The target was the bacterial phosphocarrier protein HPr: MVRETPNQAVVRKVLIPNEPGLHARPASVFVKLACKFDSEIWVGCNDDKVNGKSIIGLLTLAAGKGMQIAIEAEGKDAKIAVDALAALVEGNFEIT

The starting design was a minibinder of 64 residues: SSYPSTPEGKEAEAAYIRRNYREERGDIIRANRRSRRPMSPGELAAELRGLYRDFLRALRIVFA

Folding the sequences together gives this model.
């Protein structure tokens, strides 16, 4: 049986390293990076999942220090997107 | 530090949220206008209503 594999979502879980977590400024930095990728991007926390290219959406997660978020991407650059966004989070939302 | 606790800090955060809401709303409309497959008017309206609902929720979190 030959099966065409659909574009698979890439998911990576990271811990929020900072106080106060994904509030306005870190969310803005995250979204600026996320918007550079063609892939659809979602961010999950607990049972909530929001558009990773939406600052306002990210703020509704209320993800604080020590909480785990799941970064999910689907599209041609999904792996690169997830890796970059995970690194941004782990680097305390600093852009070099 | 944590979420702002002073009235001035809360207003600064709210102003940031309002600015980003306006920008994000505009970006959605422009991206839809440029799309090869634009959302229908109803789909666009639903998308914008969702953003507005999230905007109000974000403000409630600041002022909670």
């Amino acid at each position: 049986m030959v099966r065409e594999t659909p574009n698979q979502a890439v998911v990576r879980k990271v811990l929020i390293p900072n106080e106060p977590g994904l509030h306005a400024r870190p969310a803005s930095v995250f979204v600026k990076l996320a918007c550079k990728f063609d892939s659809e991007i979602w961010v999950g926390c607990n049972d909530d999942k929001v558009n990773g290219k939406s600052i306002i959406g990210l703020l509704t997660l209320a993800a604080g220090k020590g909480m785990q978020i799941a970064i999910e991407a689907e599209g041609k650059d999904a792996k690169i997107a997830v890796d970059a966004l995970a690194a941004l989070v782990e680097g305390n939302f600093e852009i070099t | 530090s944590s979420y702002p606790s002073t009235p001035e800090g809360k207003e600064a955060e709210a102003a940031y949220i309002r600015r980003n809401y306006r920008e994000e709303r505009g970006d959605i409309i422009r991206a839809n206008r440029r799309s090869r497959r634009p959302m229908s008017p109803g789909e666009l309206a639903a998308e914008l209503r969702g953003l507005y609902r999230d905007f109000l929720r974000a403000l409630r979190i600041v002022f909670a």

The site lay mainly on HPr's helices, where I55, I56 and L59 formed a nonpolar patch bordered by S54 and T60. From the binder's first helix, Y16 met target A24 and S28, while I17, N20 and Y21 rested on target L59, I55 and I56, respectively. Binder E24 hydrogen-bonded to target S54 and the backbone of I55. From the second helix, L51 met target I56, A58 met target L59, and D54, R57 and I61 gathered around target T60. All structures and binding outcomes described here were computed, and none was measured.

The first candidate carried D54G and I61H and was predicted to impair binding. Both original side chains had leaned on target T60. Glycine removed one and may have loosened the helix, while histidine put a polar ring in place of the other. The candidate could not be placed reliably on HPr, so its new contacts were unknown.

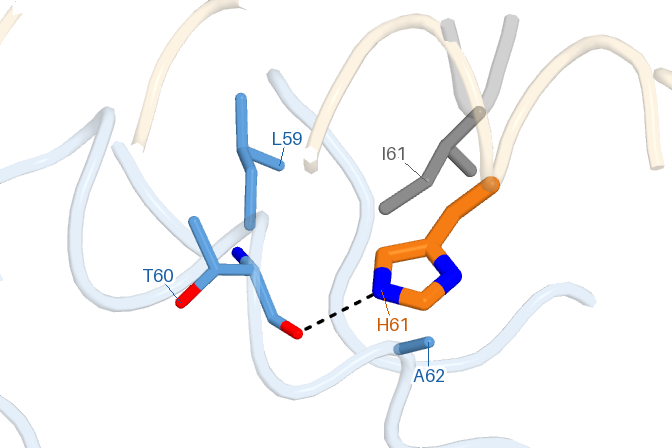
The I61H swap beside target L59, T60 and A62, with the old side chain in gray, the new one in orange and target residues in blue. In every panel, a dashed line is a polar contact in that particular model; the description keeps to bonds found in a majority of the models.

Pairing E13H with D54F also underperformed the start in silico. Binder E13 had only grazed target H23 and A24, whereas D54 had lain against target T60. A phenyl ring may have been too bulky there, but no dependable model of the complex emerged to show it.

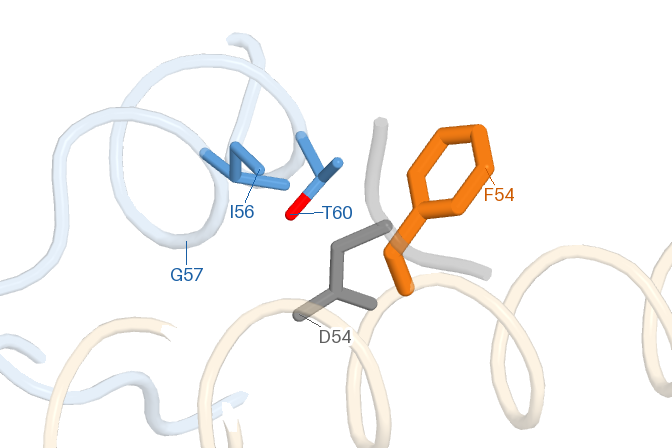
The D54F swap beside target I56, G57 and T60.

E13L, E24R and D54E together gave a predicted loss. The binding geometry was uncertain, but the charge reversal at binder position 24 was a plausible cause. Glutamate could accept hydrogen bonds from target S54 and the I55 backbone, a role for which arginine, a donor, was poorly suited.

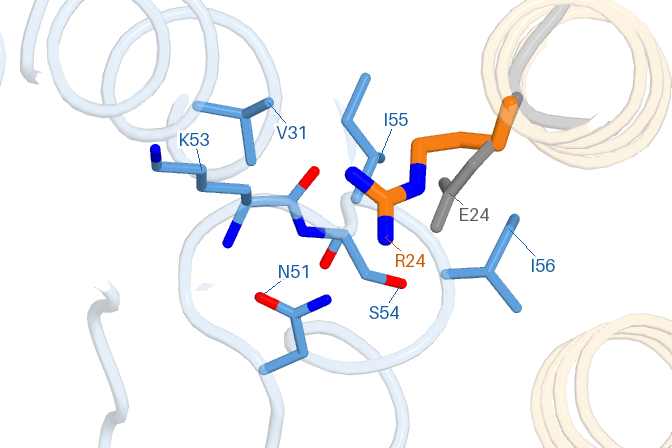
E24R, laid onto the earlier design's pose, near target K53, S54, I55 and I56.

With S2L, I17V and E24V, the modelled interaction got weaker. Binder S2 had scarcely reached target P20, so the valines seemed the likelier cause: one shortened the side chain resting on target L59, and the other could not reproduce the glutamate's hydrogen bonds. Their own contacts remained unresolved.

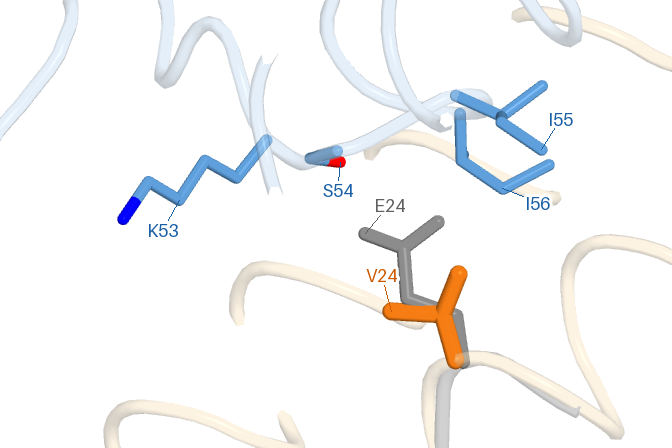
E24V, laid onto the earlier design's pose, near target S54, I55 and I56.

The combination of E24Y, L51Y and D54V was expected to reduce affinity. It disturbed the polar link to target S54 along with residues touching target I56 and T60. The tyrosines may have crowded the site, although no trustworthy placement was obtained. The start remained the working design.

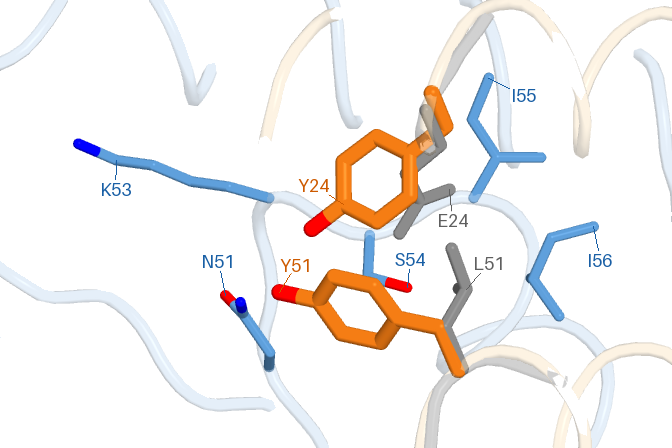
E24Y and L51Y, overlaid on the earlier pose, with target S54, I55 and I56.

Y16F, N20T and I61K came next and were predicted to improve binding. Binder F16 gave up the tyrosine's hydrogen bond to target S28, but kept its contact with A24 and reached I55 and L59. Binder T20 touched target I56 as well as I55, and K61 stayed against target T60 while hydrogen-bonding to its backbone. Fuller coverage of the nonpolar patch probably helped, though no swap could be credited separately. All three passed into the working design.

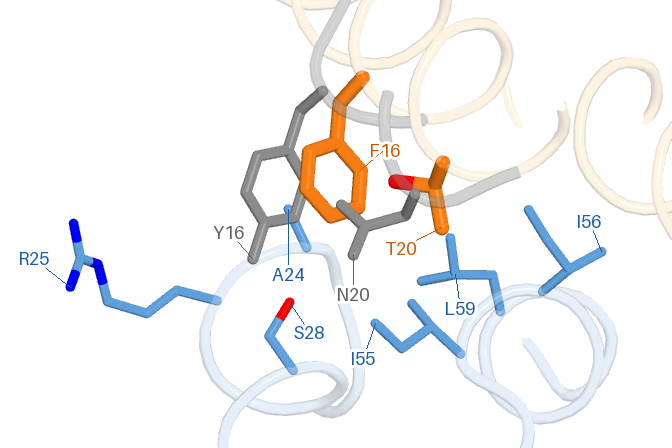
Y16F and N20T among target A24, S28, I55, I56 and L59.

On that background, E13V, T20M and E24M produced a large predicted loss. Binder E13 had been peripheral, but T20 and E24 had both fitted against target I55 and I56. No reliable complex resulted; methionine may have been too long at position 20, and at position 24 it lacked the hydrogen-bonding carboxylate.

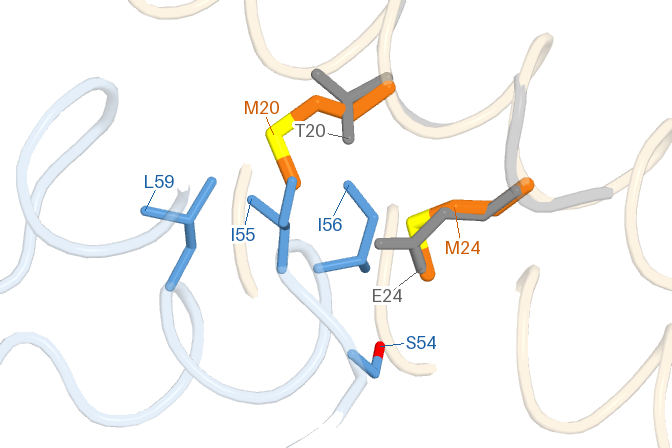
E24M and T20M, overlaid on the earlier pose, with target S54, I55, I56 and L59.

A candidate with S1G and K61A was predicted to impair binding. Binder S1 had merely brushed target E19, whereas K61 had touched and hydrogen-bonded to target T60. Neither replacement kept a lasting contact. Elsewhere, binder F16 lost touch with target L59, and a salt bridge between binder R57 and target D48 disappeared, suggesting that the effects spread beyond the swapped positions.

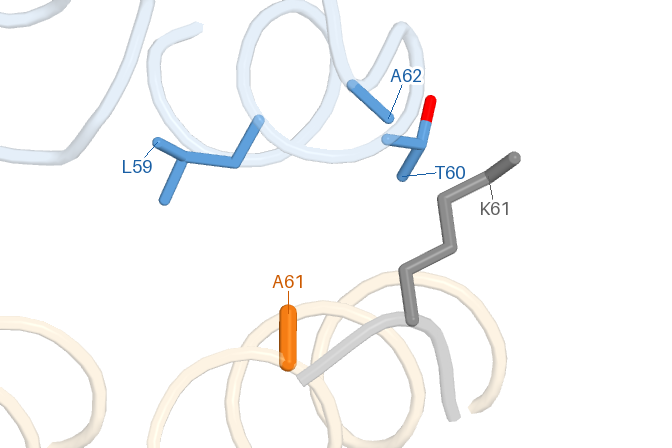
The K61A swap beside target L59, T60 and A62.

E13N with K61Q outperformed the working design in silico. Binder Q61 preserved both the contact with target T60 and the hydrogen bond to its backbone, so a positive charge appeared unnecessary there. Binder N13 let go of the faint contacts with target H23, A24 and L59. These contacts did not explain the gain. Both swaps were carried forward.

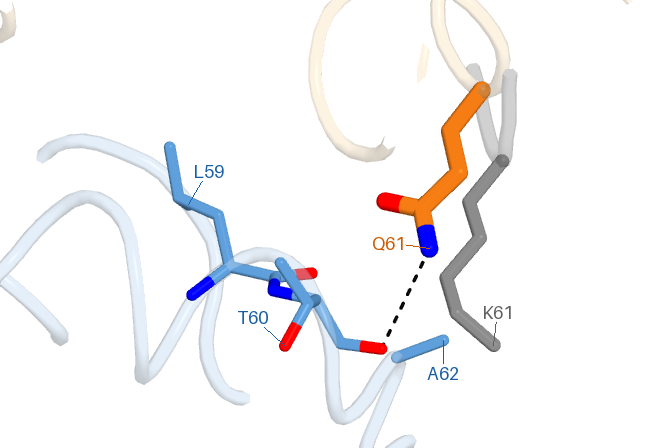
The K61Q swap beside target L59, T60 and A62.

I17M and T20W were expected to reduce affinity sharply. Binder I17 had sat on target L59, and T20 on target I55 and I56. The new arrangement could not be established, but tryptophan, like methionine before it, may have overfilled a space suited to threonine.

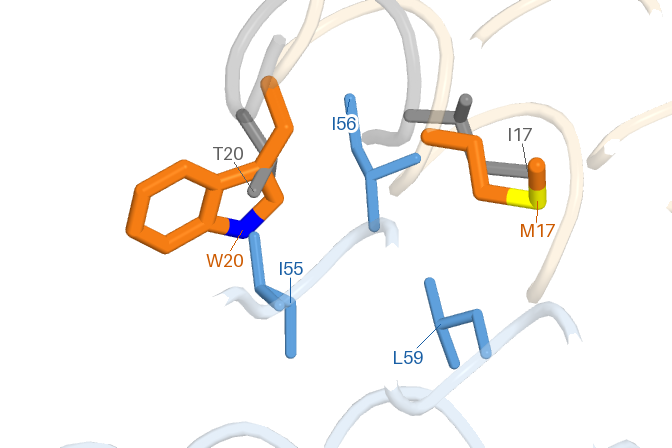
T20W and I17M with target I55, I56 and L59.

The modelled interaction also became much weaker with I17L, A58Y and Q61L. Binder A58 had lain just within reach of target L59 and T60, perhaps with too little room for tyrosine. The leucines reshaped the side chain facing target L59 and removed the amide bonded to T60. Without a credible placement, and with all three made at once, the cause stayed open.

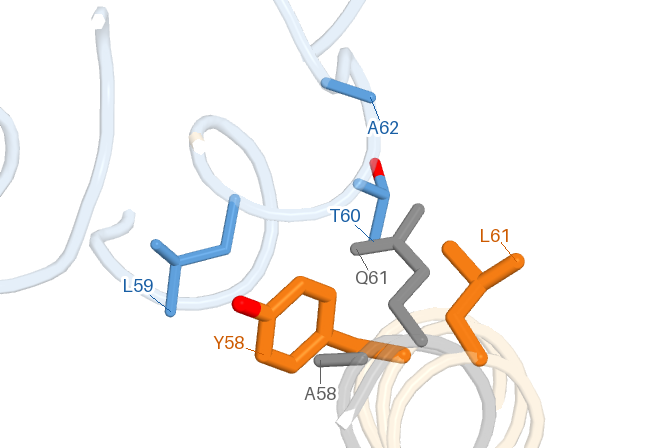
A58Y and Q61L with target L59, T60 and A62.

S2L, F16M and E24N underperformed in silico by a wide margin. In the working design, binder S2 rested on target P20, and F16 on target A24 and I55. Methionine lacked the ring's broad surface, and the shorter, neutral asparagine may have failed to reach target S54 and the I55 backbone. The model was too uncertain to confirm either idea.

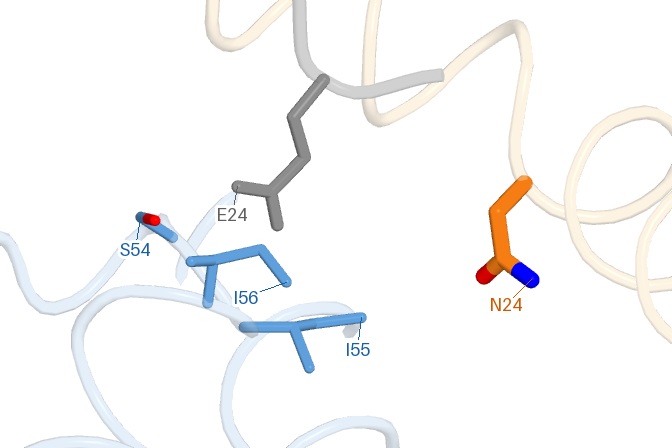
E24N, set onto the earlier pose, beside target S54, I55 and I56.

When E24N was paired with Y21W, the result was again a large predicted loss. Besides shortening the hydrogen-bonding residue, this candidate enlarged the ring that had lain on target I56. Either change could have spoiled the fit, and no clear binding mode was found.

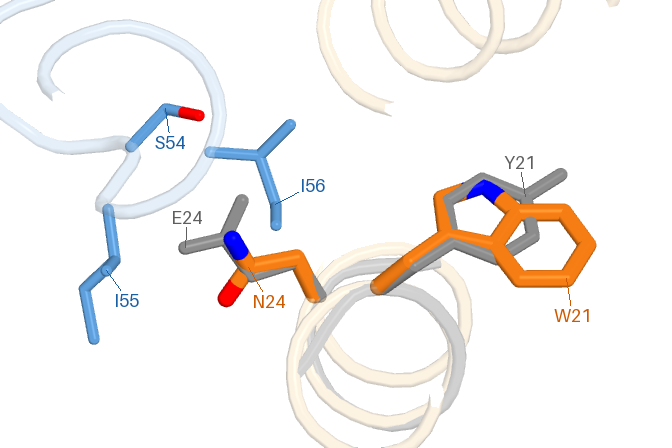
E24N and Y21W, set onto the earlier pose, beside target S54, I55 and I56.

I17Y with R57S was predicted to impair binding severely. The original residues had contacted target L59 and T60, respectively. The new contacts could not be assigned, but tyrosine may have crowded L59 while serine left T60 less covered.

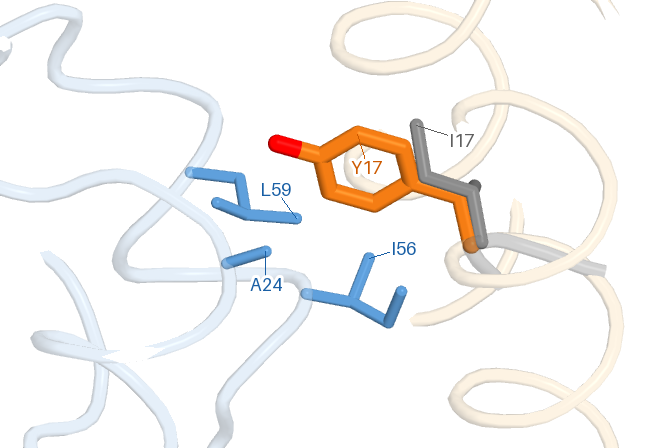
I17Y, overlaid on the earlier pose, near target A24, I56 and L59.

E24T and A58H were expected to reduce affinity greatly. Threonine was probably too short to replace the glutamate at target S54, and histidine added bulk near target L59 and T60. This reading rested on the old contacts, since the candidate's position on HPr was undetermined.

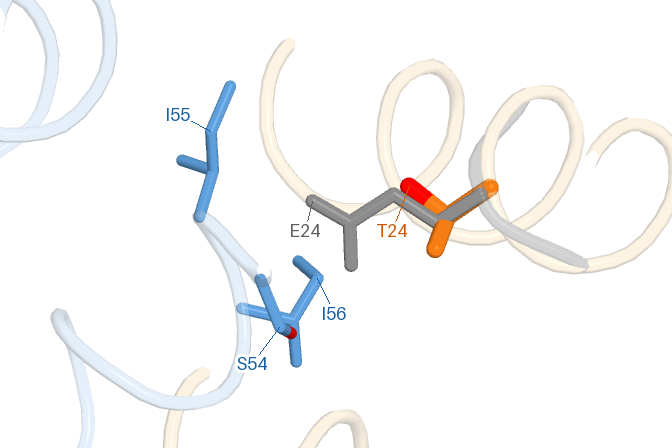
E24T, overlaid on the earlier pose, near target S54, I55 and I56.

R57K with Q61I gave a predicted gain. In the working design, binder R57 had simply leaned on target T60; K57 kept that contact and formed a salt bridge with target D48. Binder I61 restored the starting residue and lay against target T60 without the backbone hydrogen bond, while binder S2 lost its contact with target P20. The charge pair and isoleucine's nonpolar surface may together have outweighed those losses. Both swaps were kept.

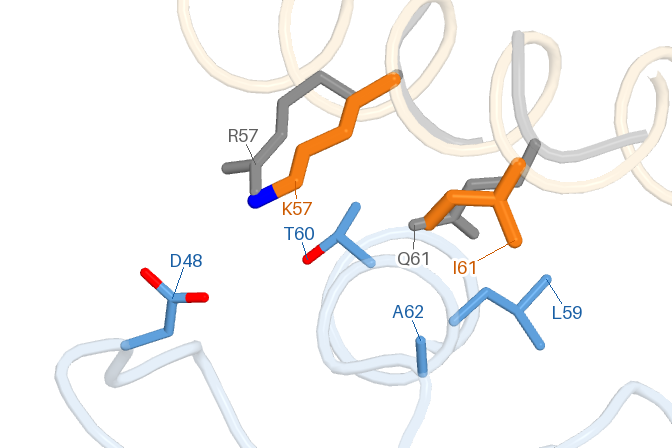
Q61I and R57K with target D48, L59, T60 and A62.

That candidate was the best overall. It differed from the start by E13N, Y16F, N20T and R57K, far outperformed it in silico, and had a confidently modelled interface.

Its sequence was: SSYPSTPEGKEANAAFIRRTYREERGDIIRANRRSRRPMSPGELAAELRGLYRDFLKALRIVFA

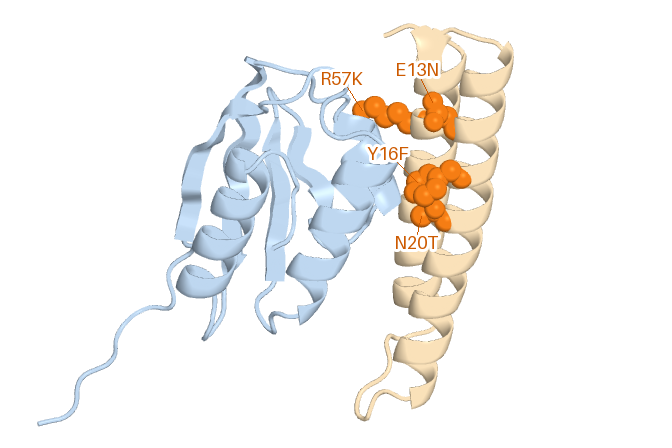
The whole final complex, with HPr in pale blue, the binder in pale orange and the side chains that differ from the start as orange spheres.

The predictions favored a binder that covered target I55, I56 and L59 with closely fitting side chains: phenylalanine at binder position 16, isoleucine at 17 and a compact threonine at 20, supported by Y21 and L51. Beside that patch, they favored glutamate at binder position 24, hydrogen-bonded to target S54 and the I55 backbone. Every candidate that replaced it fared worse, although each carried other swaps too.

Around target T60, the predictions favored keeping binder D54, a positive side chain at 57 able to reach target D48, and a residue at 61 long enough to touch T60. Isoleucine, lysine and glutamine all made that contact, and a hydrogen bond there appeared optional. As far as grouped swaps could show, the changes to avoid were added bulk at binder positions 17, 20 and 58, very short side chains at 57 and 61, and loss of the carboxylate at 24.